Researcher: A loop histidine sits at one end of this site, near a helix and an exposed strand. The target is the UPF0735 ACT domain-containing protein Acin_1163 from Bacillota, and the design is a 66-residue minibinder.

Target: MTNEKKSEFYLVREEILPEAIKKTIMVKEILKRGKLKTVNEAVAKVGLSRSAYYKYKDYVFPFYDASREKVITISLLLEHKPGVLSSVLNTIAADGGSVITINQCVPLQGVANTTISVETKFLTIDMEALLDKVRLIEGVKRLDVLGQVD

Starting binder: GPLDDEEIAAEKQRFEDIAQADFETFVANAGRRAGDDADRLRPTLVIEFDVEDGRRTPSFVFTVTR

Structure prediction before any mutation:
């Protein structure tokens, strides 16, 4: 007879996950958003068996947990010209970030300090990966995370 | 030298024009995320000007109520 050992958790990229595991995560997200309210509806939409869902549901989770429901604040130094801030906003939105507030100071020498607050609950990529994408946008001179997780 | 009144007014207008365009992007993204609830959003743009020595430095705040 063996005592059950506590399981460890591992971080694994989506592209190598078996389909049943990816579909289990999709079902969990559908039920969380509330548009479909029953397991039967959700598994049918995703193409997963009900038995497979129950086999995996308590073992697989999206990367973000309850600690990532926080709002993060980032500070940007942006070229002050049309399209730069909008490109930042579009990049964040494309990866599931929800911008709540934006504060921009008067530009000095063509550059403006801009602070944005982002809800991270539904991010579809790692936070550092999102920030790296934003740093690469033309016109973004600097990016720092203010207040929240280091 | 220092900016004259006409140059200050032009810089304020440019700041406001860019902020309005960025606000429209903000609203569009909030609406797509809200999906069926998009018409419940109340997006707000506030532009404040405050300068050193008791005047306002220009800033804006976007906010949305869900």
């Amino acid at each position: 007879m063996t005592n059950e050992k506590k399981s460890e958790f591992y971080l694994v990229r989506e592209e190598i996950l078996p389909e049943a595991i990816k579909k289990t995560i999709m079902v969990k997200e559908i039920l969380k958003r509330g548009k479909l309210k029953t397991v039967n509806e959700a598994v049918a939409k995703v193409g997963l068996s009900r038995s497979a869902y129950y086999k995996y549901k308590d073992y697989v989770f999206p990367f973000y947990d309850a600690s990532r429901e926080k709002v993060i604040t980032i500070s940007l130094l942006l070229e002050h010209k049309p399209g730069v801030l909008s490109s930042v906003l579009n990049t964040i939105a494309a990866d599931g970030g929800s911008v709540i507030t934006i504060n921009q100071c008067v530009p000095l020498q063509g550059v403006a300090n801009t602070t944005i607050s982002v809800e991270t609950k539904f991010l579809t990529i790692d936070m550092e990966a999102l920030l790296d994408k934003v740093r690469l946008i033309e016109g973004v001179k600097r990016l720092d995370v203010l207040g929240q997780v280091d | 030298g220092p900016l004259d009144d006409e140059e200050i007014a032009a810089e304020k207008q440019r700041f406001e024009d860019i902020a309005q365009a960025d606000f429209e992007t903000f609203v569009a993204n909030a609406g797509r995320r809200a999906g069926d609830d998009a018409d419940r959003l109340r997006p707000t743009l506030v532009i404040e000007f405050d300068v050193e020595d008791g005047r306002r430095t220009p800033s804006f705040v976007f906010t949305v109520t869900r």

Modeller: That is the target's His80. The binder's first helix runs past it and along the target helix, while its second strand pairs with the target strand. All structures and binding effects here are computed, not measured.

Researcher: Each mutant builds on the baseline, the best design so far. Does D22Q bind better or worse?

Modeller: Far worse, by prediction. Asp22 in the binder's helix touches target Leu85 and hydrogen-bonds to both backbone and side chain of Ser86. With glutamine, no reliable complex emerges. A short, negative side chain probably suits the start of the target helix.

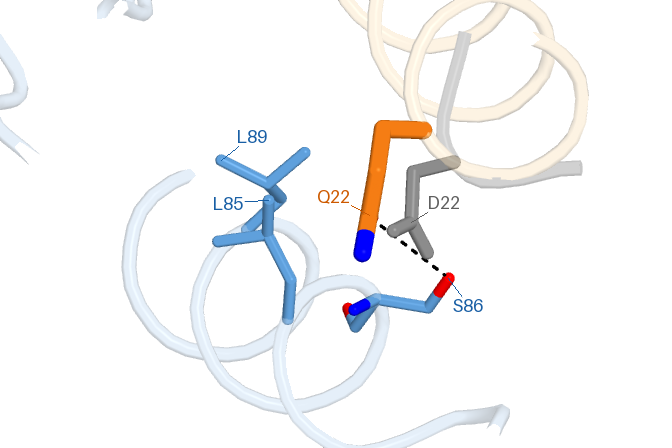
D22Q, with the old side chain gray, the new one orange, and target Leu85, Ser86 and Leu89 blue. Each close-up shows one of several predicted models, with close polar atoms joined by dashes; the text counts only contacts that most of the models share.

Researcher: Would ordering I18V give me a better binder?

Modeller: No, a worse one is predicted. Ile18 in the binder's helix rests against the target loop at His80, Lys81 and Pro82. Valine, one carbon smaller, may fill that space less well, though its placement is uncertain.

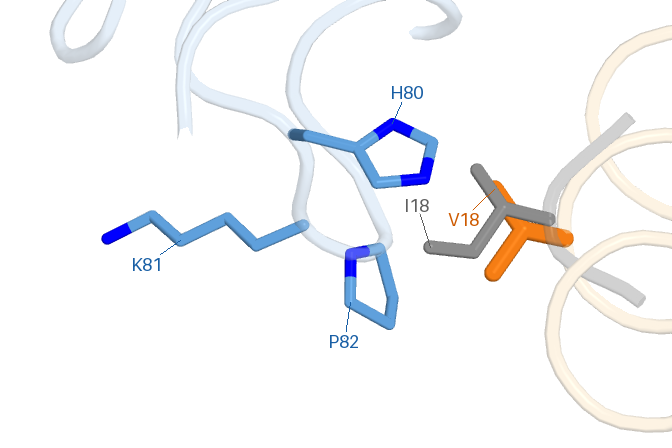
I18V beside target His80, Lys81 and Pro82.

Researcher: Does F60A bind more tightly or more loosely?

Modeller: More tightly, as modelled, so it becomes the baseline. This strand position loses its packing against target Leu85 and Gln104 but keeps its backbone bond to Gln104. Binder Val64 now pairs with and touches target Ile100, and binder Arg14 gains a hydrogen bond to His80. Perhaps the phenylalanine ring keeps the strands from closing fully.

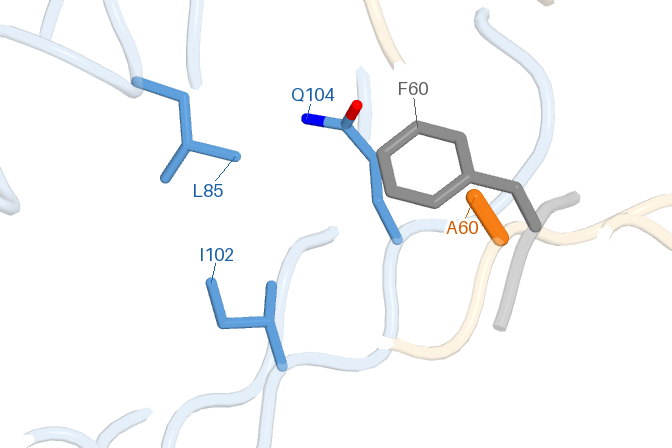
F60A beside target Leu85, Ile102 and Gln104.

Researcher: Tell me whether the F26N mutant binds the target better or worse than the baseline.

Modeller: Much worse, computationally. Phe26 reaches from the binder's helix to target Val99, Ile100 and Ile102. Small, polar asparagine probably cannot cover that hydrophobic patch, and the mutant has no convincing pose.

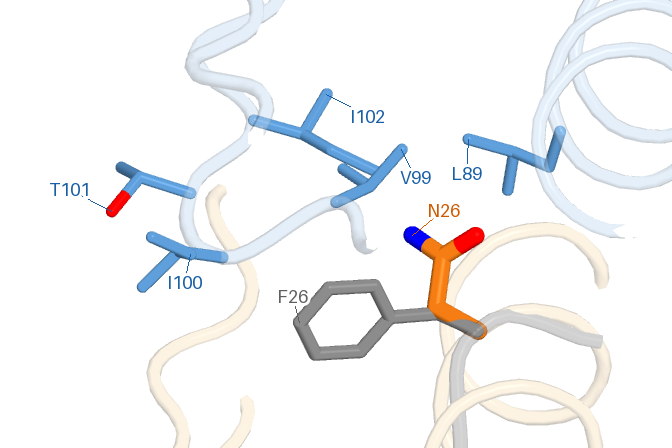
F26N laid onto the earlier pose, near target Val99, Ile100 and Ile102.

Researcher: Would V61S give me a better binder?

Modeller: Yes, by prediction, and it is carried forward. Val61 on the binder's strand only grazes target Ile102 and Asn103, whereas serine hydrogen-bonds to Asn103. That polar match seems to outweigh two losses: binder Arg14's bond to the His80 side chain, and binder Phe15's contact with target Pro107.

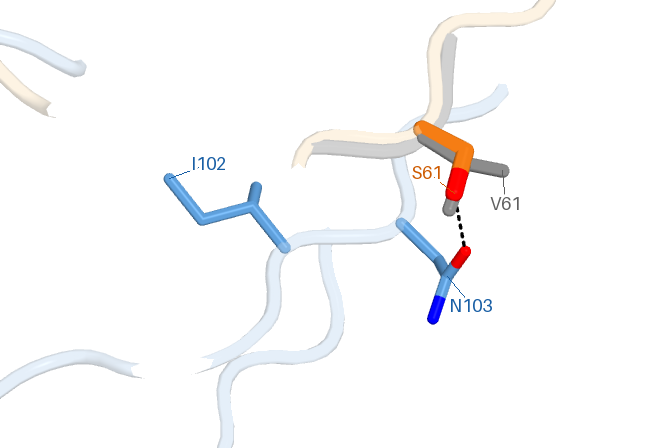
V61S beside target Ile102 and Asn103.

Researcher: Is F62W tighter or looser than this baseline?

Modeller: It is expected to be far looser. Phe62 on the binder's strand meets target Ile102 through both backbone pairing and packing. Tryptophan leaves the complex unresolved, possibly because its double ring is too bulky.

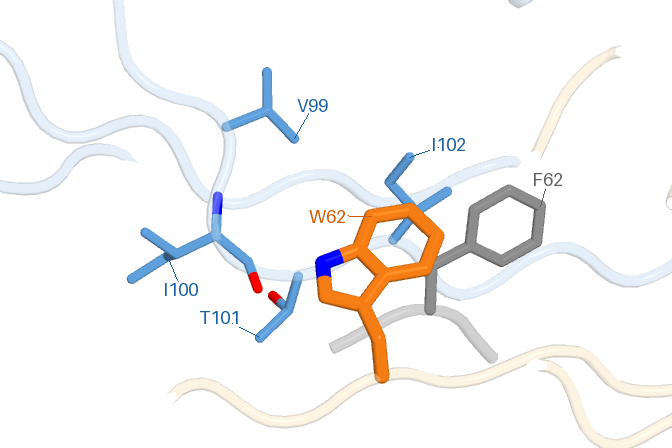
F62W laid onto the earlier pose, near target Val99, Ile100 and Ile102.

Researcher: And F62V, better or worse?

Modeller: Also far worse in prediction, with no dependable pose. Valine suits strands but may be too small to replace the ring against target Ile102. Together, the two substitutions suggest a narrow size preference.

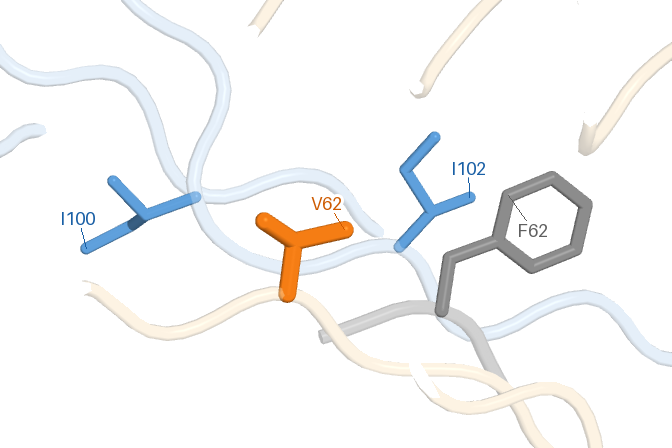
F62V laid onto the earlier pose, near target Ile100 and Ile102.

Researcher: Would ordering I18L improve on what I have?

Modeller: No, it is modelled as much worse. Leucine still touches target His80, Lys81 and Pro82, but binder Asp22 loses its bond to the Ser86 backbone, and binder Phe15 shifts from Val106 to Pro107. Binder Pro58 gains packing on Val106, and Arg66 a salt bridge to target Glu119, without compensating. The different branching may nudge the helix out of place.

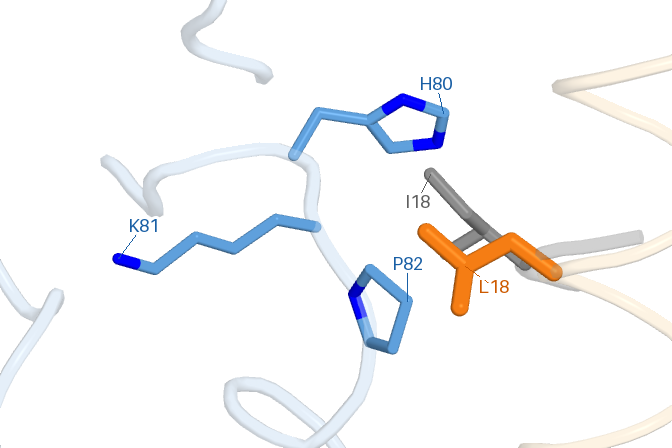
I18L near target His80, Lys81 and Pro82, with the old binder laid onto the new pose.

Researcher: Does R33S hold more tightly or more loosely?

Modeller: Far more loosely, by prediction. Arg33 in the binder's helix hydrogen-bonds to target Ser98 and the backbones of Ala93 and Gly96, and lies against Gly96. Serine keeps only the Ser98 bond, presumably lacking reach. Binder Phe15 and Pro58 change contacts as in I18L.

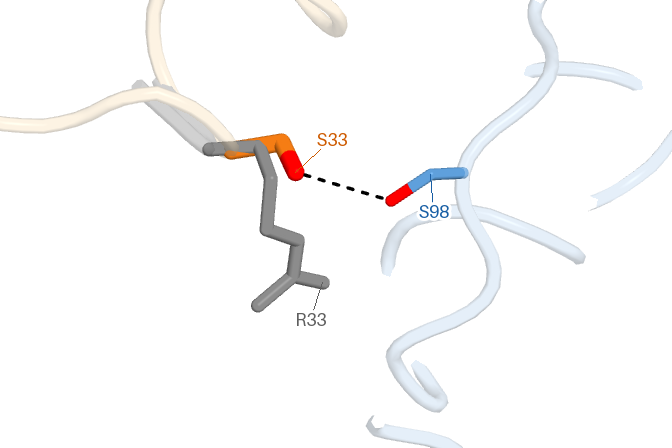
R33S near target Ser98, with the old binder laid onto the new pose.

Researcher: With A60L, does the binder hold the target better or worse than the baseline does?

Modeller: Computed binding is much worse. Leucine keeps the backbone bond to target Gln104 and adds packing there, while binder Phe15 and Pro58 pick up contacts with target Pro107 and Val106. Those gains don't explain the drop, though it fits alanine's advantage over phenylalanine.

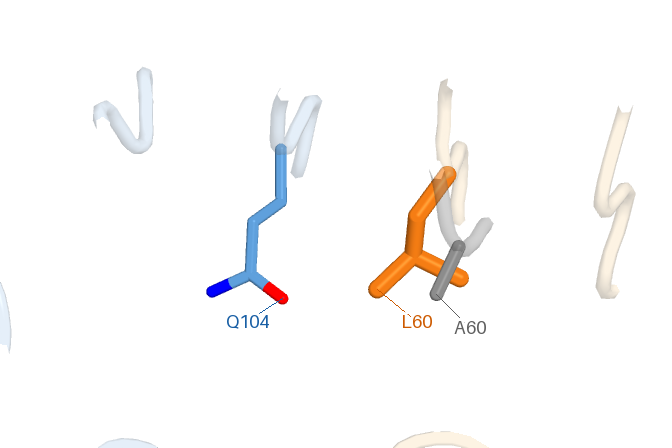
A60L beside target Gln104.

Researcher: Would P58R be a better binder to order?

Modeller: No, a far worse one is expected. Pro58 on the binder's strand makes a backbone hydrogen bond with target Val106, and the arginine mutant cannot be placed reliably. Proline's rigidity may hold that end of the strand in shape.

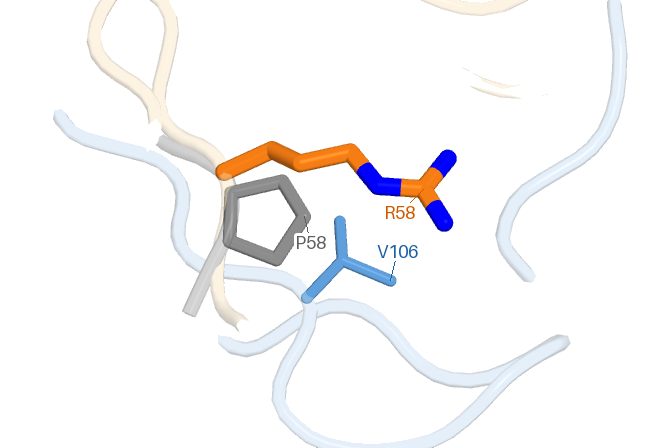
P58R laid onto the earlier pose, near target Val106.

Researcher: Is F26Y tighter or looser?

Modeller: Far looser, as modelled, with no settled pose. Tyrosine keeps the ring but probably pushes a hydroxyl into the greasy patch at target Val99, Ile100 and Ile102. As with asparagine, polarity seems unwelcome.

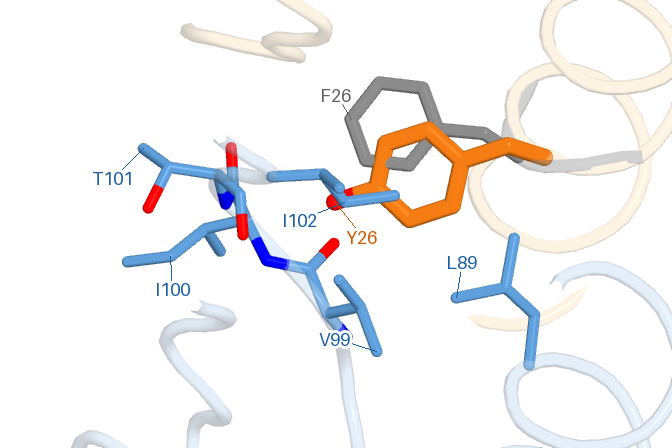
F26Y laid onto the earlier pose, near target Val99, Ile100 and Ile102.

Researcher: Tell me whether F15K binds better or worse.

Modeller: Far worse, by prediction. In the baseline's helix, Phe15 lies against target His80 and Val106. Flexible, charged lysine probably cannot replace that flat surface, and no clear complex results.

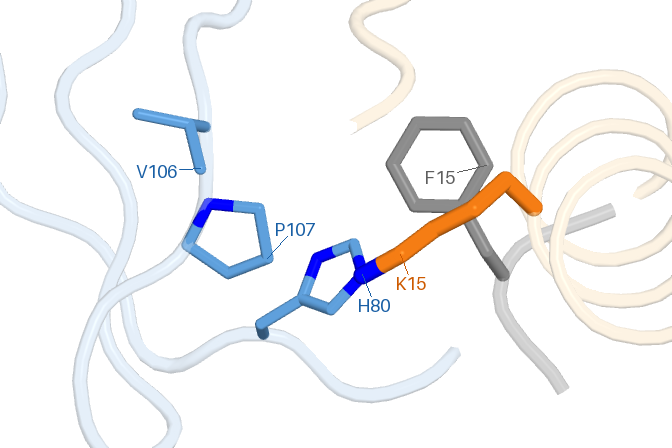
F15K beside target His80, Val106 and Pro107.

Researcher: Would N29D give me a better binder?

Modeller: No, a much worse one is predicted. Asn29 in the binder's helix hydrogen-bonds to target Asn90 and touches Ala93. Aspartate has a similar shape but is charged and cannot donate a side-chain hydrogen bond. Either difference could explain why its pose is uncertain.

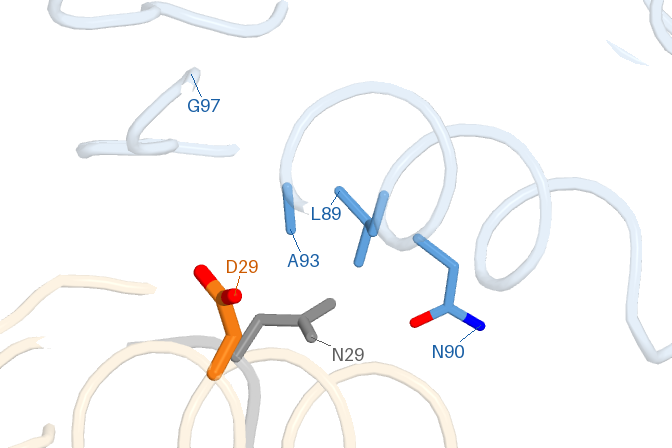
N29D beside target Leu89, Asn90 and Ala93.

Researcher: Does R56L bind more tightly or more loosely?

Modeller: More tightly in the prediction, so it joins the baseline. Arg56 on the binder's strand has no consistent target contact. Leucine just brushes target Val106, and binder Pro58 now packs against that valine. The benefit may be indirect, since that packing also appears in poorer mutants.

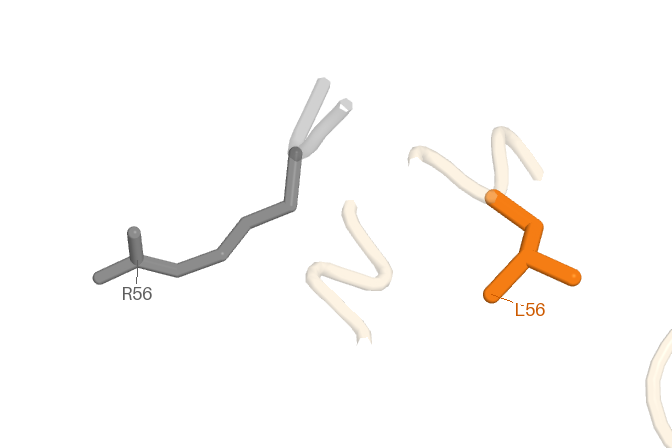
R56L with the old binder laid onto the new pose, and no target residue close enough to draw.

Researcher: Is A60Q better or worse than that?

Modeller: Worse, as modelled. Glutamine retains the backbone pairing with target Gln104 and adds a hydrogen bond and packing there. The contacts don't account for the result, but alanine again outranks a larger residue.

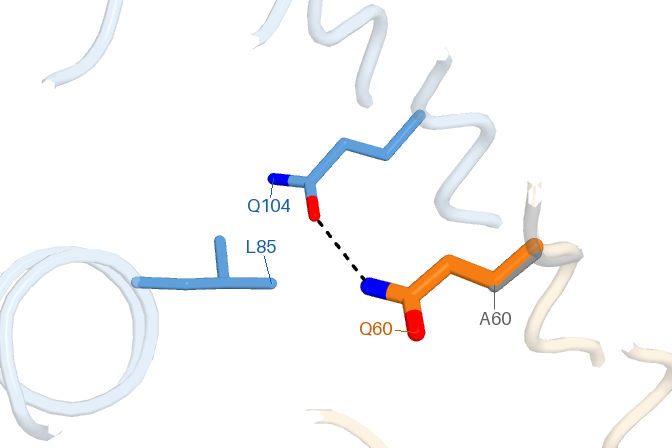
A60Q near target Leu85 and Gln104, with the old binder laid onto the new pose.

Researcher: Would ordering R14Y give me a better binder?

Modeller: No, a roughly equivalent one is predicted, so arginine stays. In this baseline's helix, Arg14 hydrogen-bonds to both backbone and side chain of target His80. Tyrosine packs against the histidine instead, apparently an even trade.

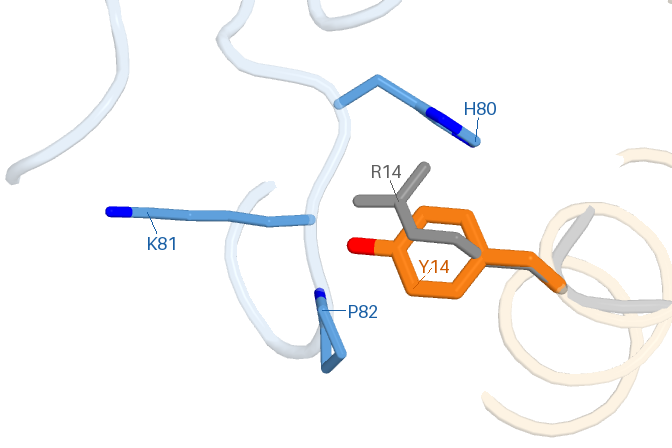
R14Y near target His80, Lys81 and Pro82, with the old binder laid onto the new pose.

Researcher: Which design ranks best overall?

Modeller: F60A+V61S+R56L, predicted to bind far better than the start, with a confidently modelled interface.

Final binder: GPLDDEEIAAEKQRFEDIAQADFETFVANAGRRAGDDADRLRPTLVIEFDVEDGRLTPSASFTVTR

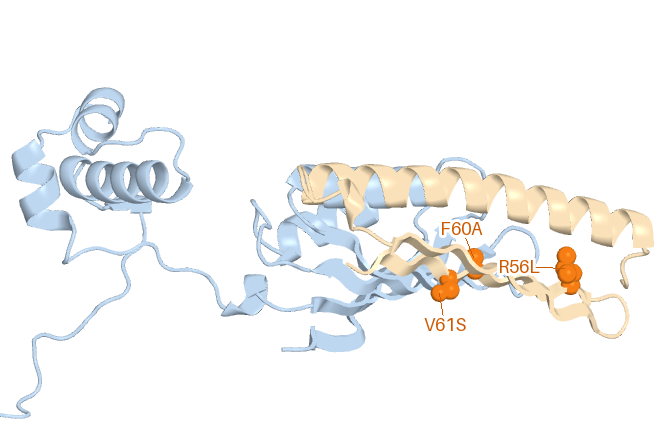
The final complex, target pale blue and binder pale orange, with the side chains of F60A+V61S+R56L as orange spheres.

Researcher: What does this target want from a binder?

Modeller: On the binder's helix, the predictions favor Phe15 and Ile18 around target His80, Asp22 at Ser86, Phe26 on the hydrophobic strand patch, and neutral Asn29 at Asn90. Position 14 accepts arginine or tyrosine. Arginine outranks serine at 33, although it is not among the final design's contacts.

On the binder's strand, they favor backbone pairing through Pro58, Ala60, Phe62 and Val64, with a small side chain at 60, a hydroxyl at 61 facing target Asn103, and leucine over arginine at 56. They disfavor bulk at 60, polarity at 26, the charged replacements at 15, 29 and 58, and even modest changes of size or shape at 18, 22 and 62.